# Reading a nanobody's grip on a helical target, mutation by mutation

The target is COX assembly mitochondrial protein from Pentapetalae, and the sequence shown may be only one domain of it. The surface covered by the binder is mostly helical. An early part of the chain supplies H10, L13, H17, N34, L37, A38, L41, V42 and V45. A later part supplies R70, Q73, L74, L76, S77, V78, L80, A81 and S82, and then runs into a loop of H83, Q84 and R85. Much of this patch is greasy, with a few polar groups and the positive charge of R70 among them.

Target sequence: MDARGCERLHRALIECHRRVPSDLARASACRHLNSALAQCLVSEVCPDESEAVRSLCASGGTDLKRSQCRQAQLDLSVCLASHQRD

The binder is a nanobody, a single antibody domain that grips mainly through three loops, CDR1, CDR2 and CDR3. Its residues are numbered straight along the chain, not by an antibody scheme.

Starting binder sequence: QVQLVESGGGLVQAGGSLRLSCAASGSISDMLHSGWYRQAPGKQRELVAVILDGTNTVYADSVEGRSTISSDNAKNTVYLQLSSLKPEDTAVYYCNALAPDVDLTPLLANYWGQGTQVTVSS

Backbone model:
């Protein structure tokens, strides 16, 4: 189900690349779609870690909450760096 | 595909500084995750510093306060400035980046450089 949610963004990115003929122009013109697809894929490949970041980093506050957010970001980073293709 | 090339490693005295560079063949601004890991002989590869979502910097506790990660999108380069170096920082430092692939299946492609040696003498 999550893969199907990202597929619409993937198709939109492919269409953006088709409409913008140069690689340099694509970096600017298609940037929003690239970012949206990438965020969608992160939630697919590291779902628990992505949720922890979303929930723990949503609020400012105490030293404890900032520490939990930093740890969640570290955990997500390690998950992403260890990810291999399906 | 993205290729990553590290540079800036070398031999440095304890207390010294180095700046590591990672030049990417693709746009750094399109990457969700880019940064630096390191591996000392006989140890697991560990996170040093990364940039998440292009803006959020994250540092391992072991380098907090002694390192700065930054990027130059015009040069497609990610930098790691290390200061107050200790012998414990001796390791091979690897550049890492995660970017989407525009192929038909939705994929995240995880890229690693070949590494650059940092040796800190006492």
């Amino acid at each position: 189900m999550d893969a199907r949610g990202c597929e619409r963004l993937h198709r939109a990115l492919i269409e953006c690349h088709r409409r913008v003929p140069s690689d340099l122009a694509r970096a600017s013109a298609c940037r929003h779609l690239n970012s949206a697809l990438a965020q969608c894929l992160v939630s697919e490949v590291c779902p628990d870690e992505s949720e922890a970041v979303r929930s723990l980093c949503a609020s400012g506050g105490t030293d404890l909450k900032r520490s939990q957010c930093r740890q969640a970001q570290l955990d997500l980073s390690v998950c992403l760096a260890s990810h291999q293709r399906d | 595909q993205v290729q990553l090339v590290e540079s800036g490693g070398g031999l440095v005295q304890a207390g010294g500084s180095l700046r590591l560079s990672c030049a990417a063949s693709g746009s750094i601004s399109d990457m969700l995750h880019s940064g630096w890991y390191r591996q000392a002989p006989g140890k697991q590869r560990e996170l040093v510093a990364v940039i998440l979502d292009g803006t959020n910097t994250v540092y391992a506790d072991s380098v907090e306060g002694r390192s700065t990660i930054s990027s130059d999108n015009a040069k497609n380069t990610v930098y790691l400035q290390l200061s107050s170096l200790k012998p414990e920082d001796t390791a091979v430092y690897y550049c890492n980046a995660l970017a989407p692939d525009v192929d038909l299946t939705p994929l995240l492609a995880n890229y690693w450089g070949q590494g650059t040696q940092v040796t800190v003498s006492s």

Structures and binding changes alike come from a structure prediction model's own judgment of the interface; nothing here was measured in a lab.

In the starting model, binder CDR3 does much of the work. L98 meets target L80, P100 meets A38, V102 meets L13, and L108 rests against L41 and V42. N110 hydrogen-bonds to the target backbone at L80, A81 and H83. In CDR2, V50, L52 and V58 lie along S77, Q73 and L74. From the framework, D61 and E64 form salt bridges with R70. Each round below mutates the baseline, meaning the best design so far.

## 1. N110D

In the N110D variant, the binder's predicted hold on the target is much weaker, so the baseline stays as it was. Binder N110, late in CDR3, uses its side chain to hydrogen-bond to the target backbone at L80, A81 and H83, and it also touches A81. With aspartate there, the model no longer settles on a placement it trusts. The two side chains are nearly the same size, so the likely problem is the new negative charge, which replaces a neutral amide.

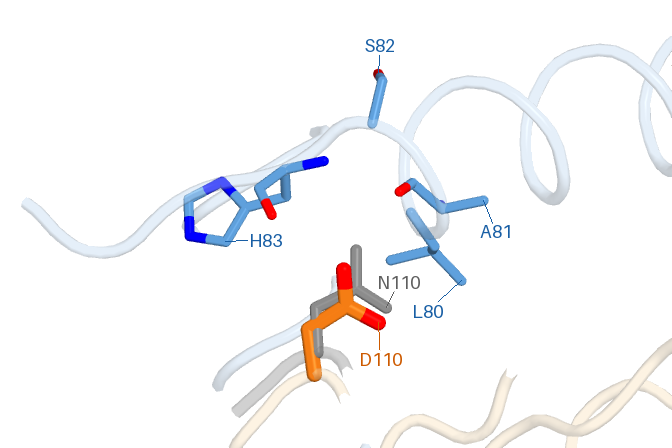
N110D, laid onto the earlier design's pose, with the old side chain in gray, the new one in orange and target residues L80, A81, S82 and H83 in blue. These views use one predicted model apiece and draw its polar contacts as dashes; only those that persist from model to model count as bonds in the text.

## 2. D101H and L107M

Together, D101H and L107M are predicted to be roughly binding-neutral, and the baseline does not change. Both positions are in CDR3. D101 only grazes target H10, and its histidine replacement has no lasting contact. L107 lightly touches L41 and R85; methionine lightly touches L41 and D86 instead. Elsewhere, binder V58 picks up a contact with R70. The small effect may simply reflect how little either original side chain was holding.

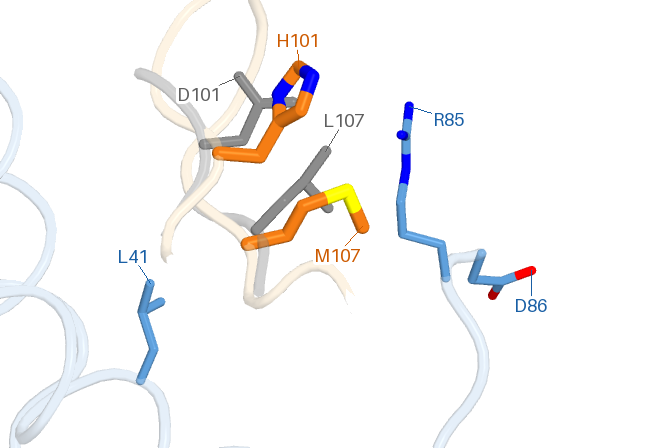
L107M and D101H, with target residues L41, R85 and D86.

## 3. T105V and L107F

There is reason to expect, from the model, that T105V with L107F makes binding to the target neither clearly stronger nor clearly weaker. The baseline is kept. T105, in CDR3, brushes H10, while valine brushes R85. At position 107, phenylalanine makes a firmer contact with R85 than leucine did, but gives up the light touch on L41. An aromatic ring can sit well beside a positive charge, yet any benefit here is too small to show.

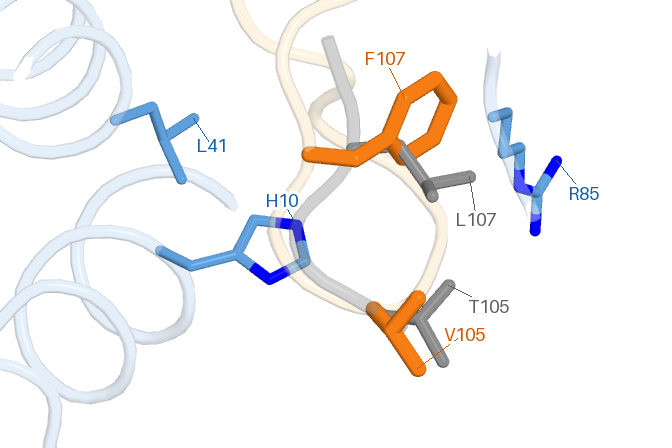
L107F and T105V, with target residues H10, L41 and R85.

## 4. H33T and N110S

The predicted verdict on H33T with N110S is reduced binding, so neither mutation is carried forward. H33, in CDR1, lightly touches target L80, and N110 holds the backbone of L80, A81 and H83. With both replaced, the model has no placement it trusts for either residue. Serine is shorter than asparagine and may reach the target backbone less well, but the pair does not show how much of the loss belongs to H33T.

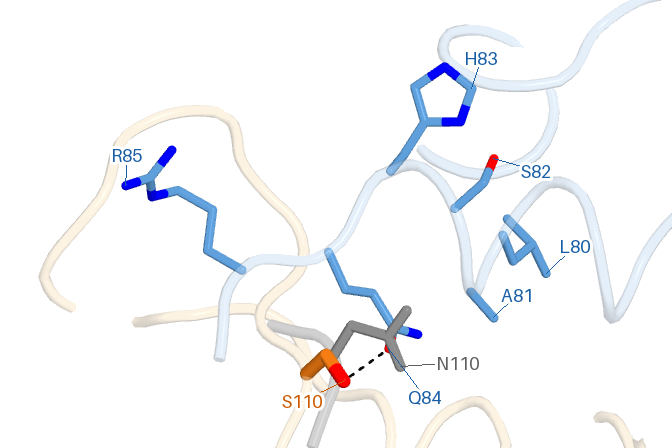
N110S, with target residues L80, A81, S82, H83, Q84 and R85.

## 5. L32W and V102N

In the L32W and V102N variant, the binder's predicted hold on the target is about unchanged, and the baseline stands. L32, in CDR1, rests on A38; the larger tryptophan covers both S35 and A38. In CDR3, V102 sits against L13, and the polar asparagine that replaces it loses steady contact. A gain at one position may be offsetting a loss at the other, but a paired test cannot confirm that.

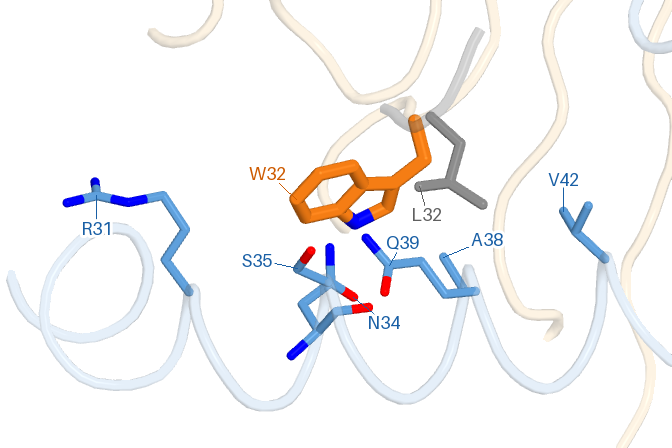
L32W, with target residues R31, N34, S35, A38, Q39 and V42.

## 6. P100S and N110H

P100S with N110H is a large predicted loss for binding, and the baseline remains in place. Both residues are in CDR3. P100 touches A38, while N110 makes its side-chain hydrogen bonds to the backbone of L80, A81 and H83. The model cannot place either replacement with confidence. Serine offers less greasy surface to A38, and histidine is bulkier than asparagine, so either change could contribute. The test does not separate them.

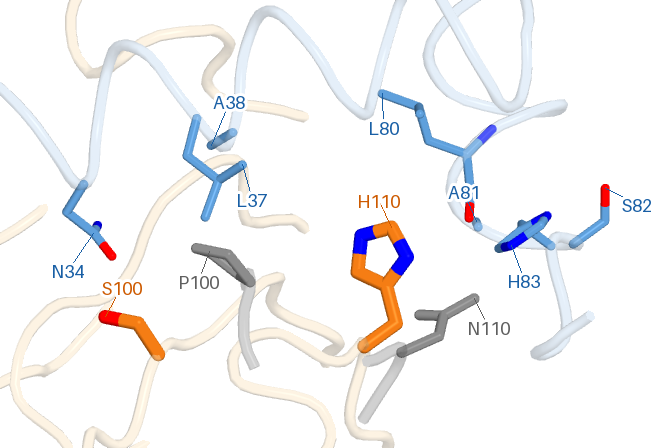
N110H and P100S, laid onto the earlier design's pose, with target residues N34, L37, A38, L80, A81, S82 and H83.

## 7. L52I and L98V

There is reason to expect that L52I and L98V together make binding to the target stronger, according to the model. Both mutations enter the baseline. Isoleucine at 52, in CDR2, still rests on Q73, and valine at 98, in CDR3, still meets L80. The clearer changes are elsewhere: binder H33 gains a hydrogen bond to S77 and V58 gains contact with R70, while L108 loses V42 and N110 loses its bond to the backbone of L80. One reading is that these modest changes of greasy shape let neighboring residues settle better. Which mutation matters more is unknown.

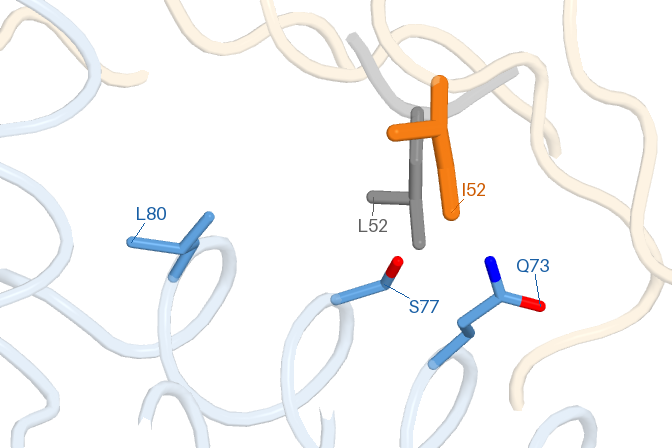
L52I, with target residues Q73, S77 and L80.

## 8. P100L

The predicted verdict on P100L is improved binding, and the mutation joins L52I and L98V in the baseline. P100, in CDR3, touched only A38. Leucine reaches N34, L37 and A38. Binder W112 also gains a hydrogen bond to the backbone of A81, while L104 gives up a contact with R85. Because this mutation was made alone, the gain can be credited to it. The likely reason is that leucine's larger, flexible greasy side chain covers more of this mostly nonpolar spot.

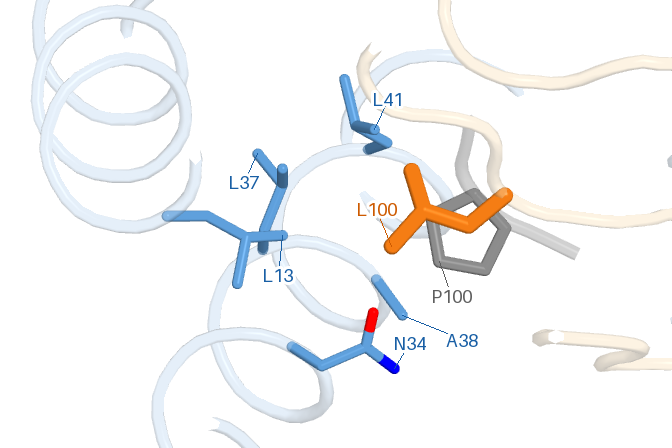
P100L, with target residues L13, N34, L37, A38 and L41.

## 9. N56P and V58L

In the N56P and V58L variant, the binder's predicted hold on the target is far weaker, so the baseline is unchanged. Both sit in CDR2. N56 grazes Q73, and proline has no steady contact. V58 touches R70, Q73 and L74; leucine keeps Q73 and L74 but not R70. Meanwhile the Y59 backbone hydrogen-bonds to R70, and E64 forms a salt bridge with it. These contacts do not explain so large a loss. Proline's rigidity could disturb the loop, but that is only a possibility.

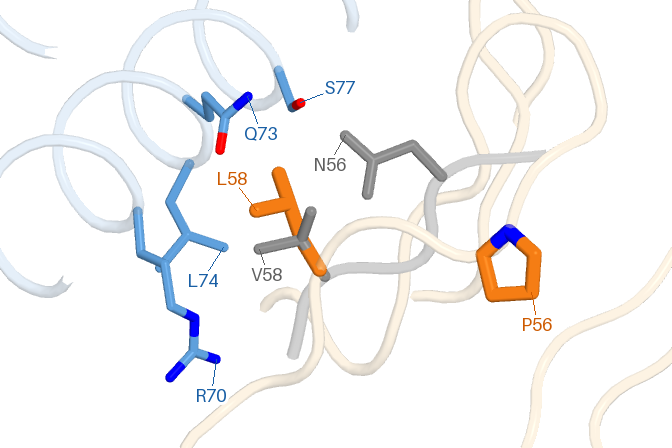
V58L and N56P, with target residues R70, Q73, L74 and S77.

## 10. N56Q and L108Q

N56Q with L108Q is a large predicted loss for binding, and the baseline stays put. Glutamine at 56 actually improves on asparagine's light touch by hydrogen-bonding to Q73. In CDR3, however, L108 had rested firmly on L41, and glutamine only skims L41, V45, L80, H83 and R85. L100 also loses N34. Putting a polar side chain among greasy neighbors is a plausible cause, though the pairing leaves some doubt.

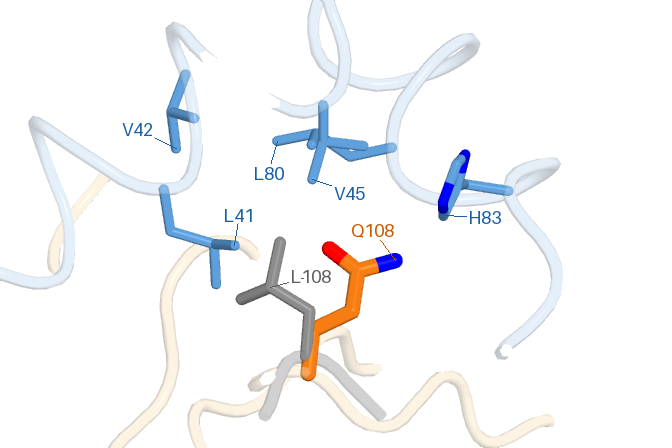
L108Q, with target residues L41, V42, V45, L80 and H83.

## 11. N96D and L104G

There is reason to expect that N96D with L104G makes binding to the target much weaker, by the model's estimate. The baseline is retained. N96, in CDR3, lightly touches A81, and L104 has no steady target contact in the current baseline. Neither replacement can be placed with confidence. Such slight contacts cannot account for the size of the drop. Aspartate adds a negative charge and glycine adds flexibility to the loop; either might matter, and the test cannot say which.

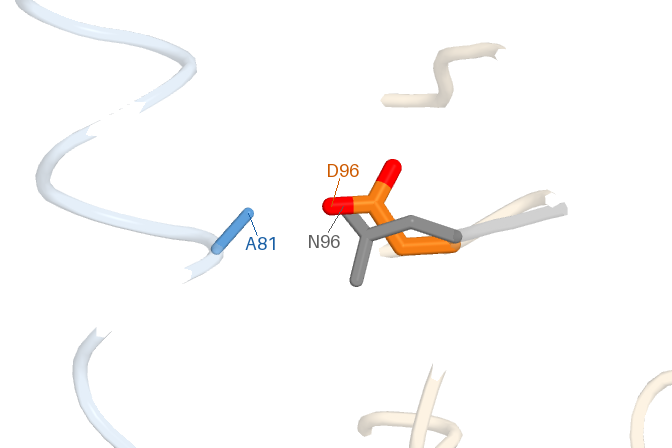
N96D, laid onto the earlier design's pose, with target residue A81.

## 12. I52S and V58G

The predicted verdict on I52S with V58G is greatly reduced binding, and neither mutation is kept. In CDR2, I52 rests on Q73, while V58 touches R70, Q73 and L74. Serine has no lasting contact, and glycine barely meets R70 and L74. H33 also loses its packing against S77, although L108 regains V42. The simplest inference is that too much greasy side chain has been removed from this loop, with the share of each mutation unresolved.

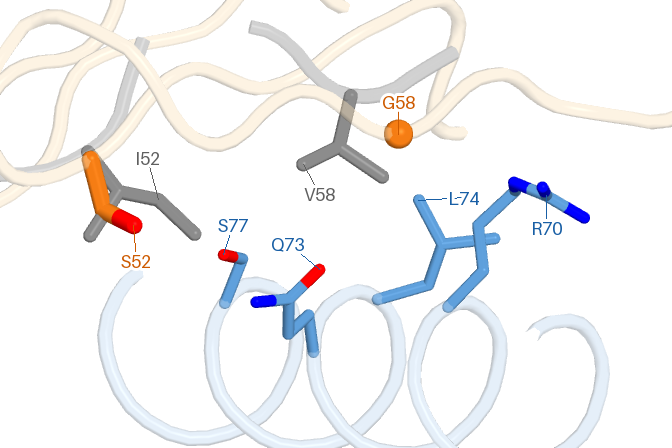
V58G and I52S, with target residues R70, Q73, L74 and S77.

## 13. V98W

In the V98W variant, the binder's predicted hold on the target is far weaker, and the baseline keeps valine. V98, in CDR3, meets L80. Tryptophan touches V45, L80 and H83 and hydrogen-bonds to the backbone of L80, so the residue itself makes more contacts than before. The cost appears around it: H33 loses both its hydrogen bond to S77 and its packing there, and V58 loses R70. Tryptophan is probably too large for this spot, pushing its neighbors out of good positions.

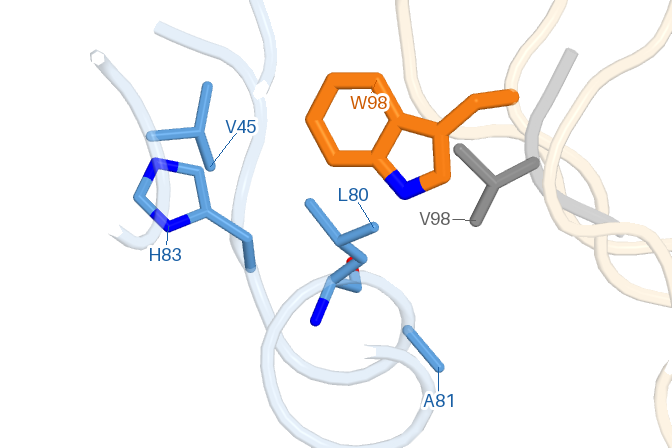
V98W, with target residues V45, L80, A81 and H83.

## 14. V102Y and N110T

V102Y with N110T is a predicted loss for binding, so the baseline does not move. V102, in CDR3, touches H10 and L13, and its backbone hydrogen-bonds to H10. Tyrosine touches L13 and H17 and hydrogen-bonds to N34. At 110, threonine still touches A81, but its side chain now bonds to the backbone of L80 instead of A81 and H83. L108 gains V45, while L100 loses N34 and L37. The bulk of tyrosine may be crowding L100, though the threonine could share the blame.

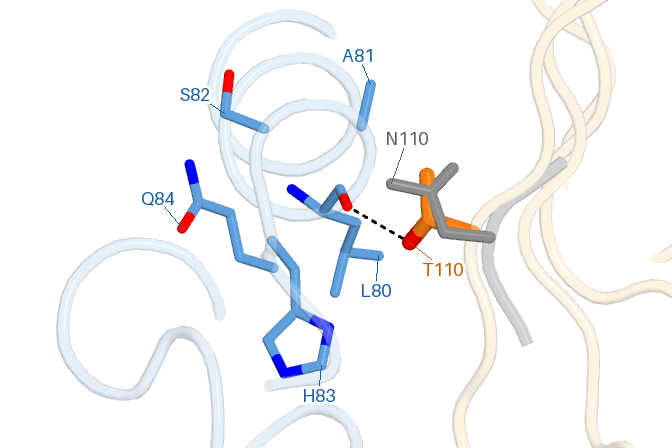
N110T, with target residues L80, A81, S82, H83 and Q84.

## 15. L104I

There is reason to expect, from the model, that L104I makes binding to the target neither noticeably stronger nor weaker, and the baseline keeps leucine. Position 104, in CDR3, has no steady target contact before or after the change. Leucine and isoleucine are also similar in size and greasiness, so a minimal effect is unsurprising.

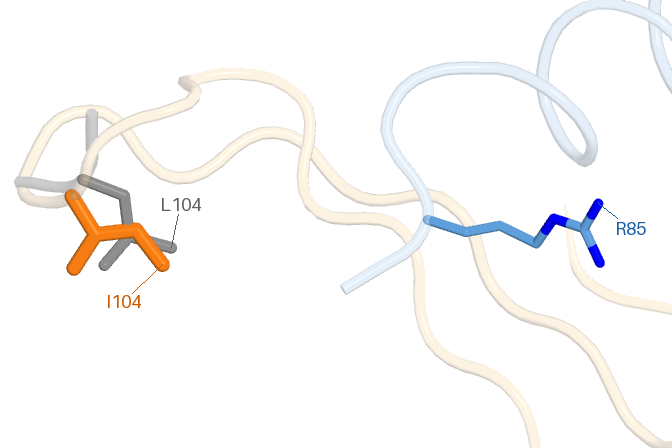
L104I, with target residue R85.

## 16. D103Y

The predicted verdict on D103Y is roughly unchanged binding, and the baseline keeps aspartate. D103, in CDR3, has no steady contact with the target. Tyrosine gains a hydrogen bond to H17, but L100 loses its contact with N34. The new polar contact may be paid for by the lost one, which is a reminder that an added hydrogen bond does not guarantee a better design.

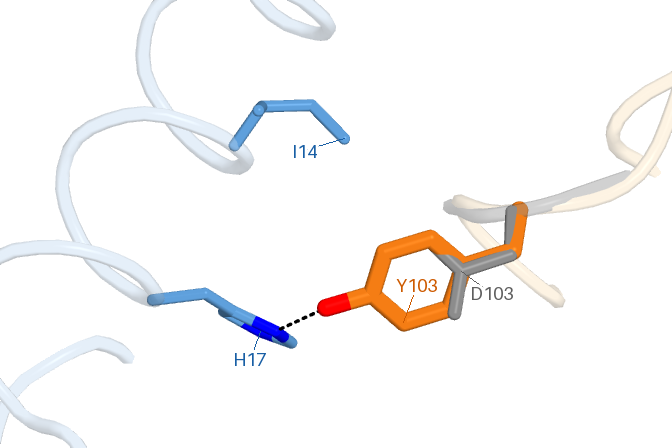
D103Y, with target residues I14 and H17.

## 17. V58L and N110S

In the V58L and N110S variant, the binder's predicted hold on the target is about unchanged, and neither mutation is adopted. Leucine at 58 keeps Q73 and L74 but loses R70. Serine at 110 still touches A81 and hydrogen-bonds to its backbone, but gives up H83. Around them, the Y59 backbone and E64 engage R70, and L108 regains V42; H33 loses L76, I52 loses Q73 and L100 loses N34. The gains and losses appear to balance. Serine is small and neutral, which may be why it can keep part of asparagine's role.

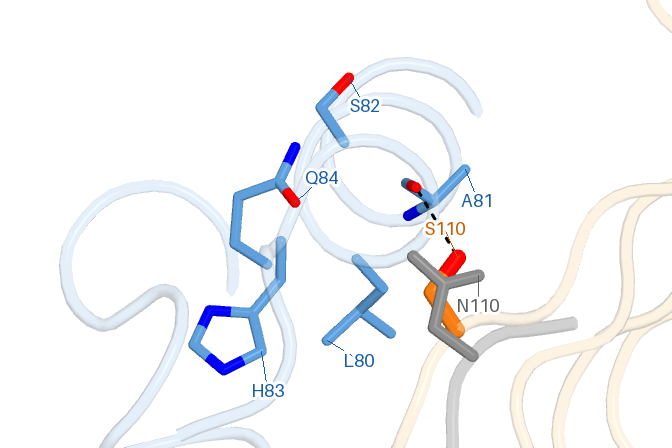
N110S, with target residues L80, A81, S82, H83 and Q84.

## 18. V58L

V58L on its own is predicted to be roughly binding-neutral, and the baseline keeps valine. Leucine again holds Q73 and L74 without R70, while the Y59 backbone hydrogen-bonds to R70. H33 loses L76 and I52 loses Q73. Valine and leucine are both greasy and close in size, which fits the small effect. This single change also sheds light on round 9: V58L alone does not reproduce that large loss, so suspicion shifts toward N56P.

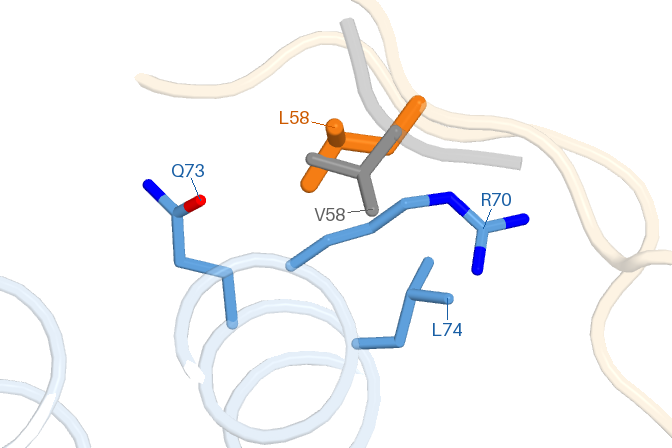
V58L, with target residues R70, Q73 and L74.

## 19. A109L

There is reason to expect that A109L makes binding to the target neither clearly stronger nor clearly weaker, as the model sees it, and the baseline keeps alanine. Position 109, in CDR3, has no steady target contact with either side chain. The neighbors do shift: P106 trades R85 for H10 and L37, L108 gains V42, L100 loses N34 and L107 loses H10. A larger greasy side chain that does not itself meet the target seems only to reshuffle contacts here.

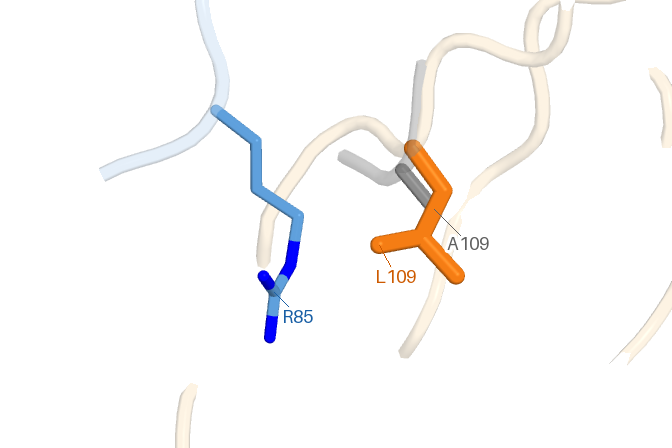
A109L, with target residue R85.

## The design that emerges

The best design carries three mutations from the start: L52I, L98V and P100L. Its predicted binding is far better than the starting design's, though the model is only moderately confident in the interface.

Final binder sequence: QVQLVESGGGLVQAGGSLRLSCAASGSISDMLHSGWYRQAPGKQRELVAVIIDGTNTVYADSVEGRSTISSDNAKNTVYLQLSSLKPEDTAVYYCNAVALDVDLTPLLANYWGQGTQVTVSS

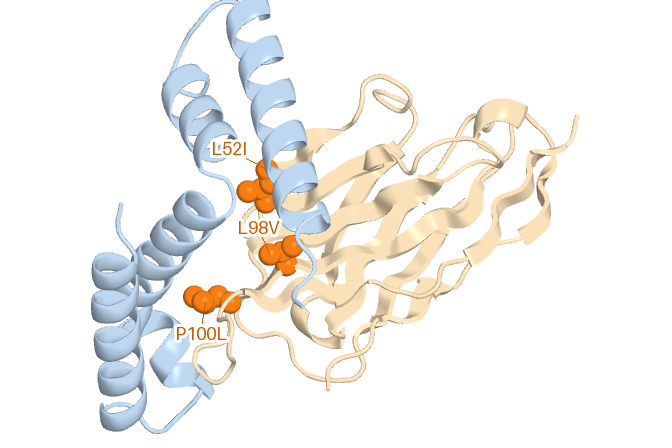
The whole final complex, with the target in pale blue, the binder in pale orange and the side chains that differ from the start as orange spheres.

## What this target wants from a binder

The predictions favor a greasy CDR3 fitted to the helices. Position 100 gives the clearest lesson: leucine, tested alone, spreads over N34, L37 and A38 and improves on proline. Position 98 wants a medium-sized greasy side chain against L80, since leucine and valine both work there while tryptophan does not. Leucine at 108 is worth keeping against L41; glutamine there accompanied a large loss, though N56Q came with it.

Position 110 favors a small, neutral polar side chain that can reach the target backbone around A81 and H83. Asparagine is the safest choice and aspartate the one to avoid. Serine is less settled: it accompanied a loss in the starting design but was tolerated in the improved one. Histidine and threonine appeared only in losing pairs.

In CDR2, the predictions favor isoleucine or leucine at 52 and valine or leucine at 58, facing Q73 and L74. Stripping both down to serine and glycine is costly. Proline at 56 is best avoided, on indirect evidence. H33 in CDR1 deserves protection too, because its contacts with S77 disappear in two of the large losses.

Some positions are forgiving. Single changes at 103, 104 and 109 made little difference, though glycine at 104 remains in doubt. The framework contacts, including D61 with R70 and Y37 and W112 with the target backbone, were never tested, so keeping them is prudent rather than proven. The broader lesson is to judge a mutation by what it does to its neighbors as well as by the contacts it makes itself.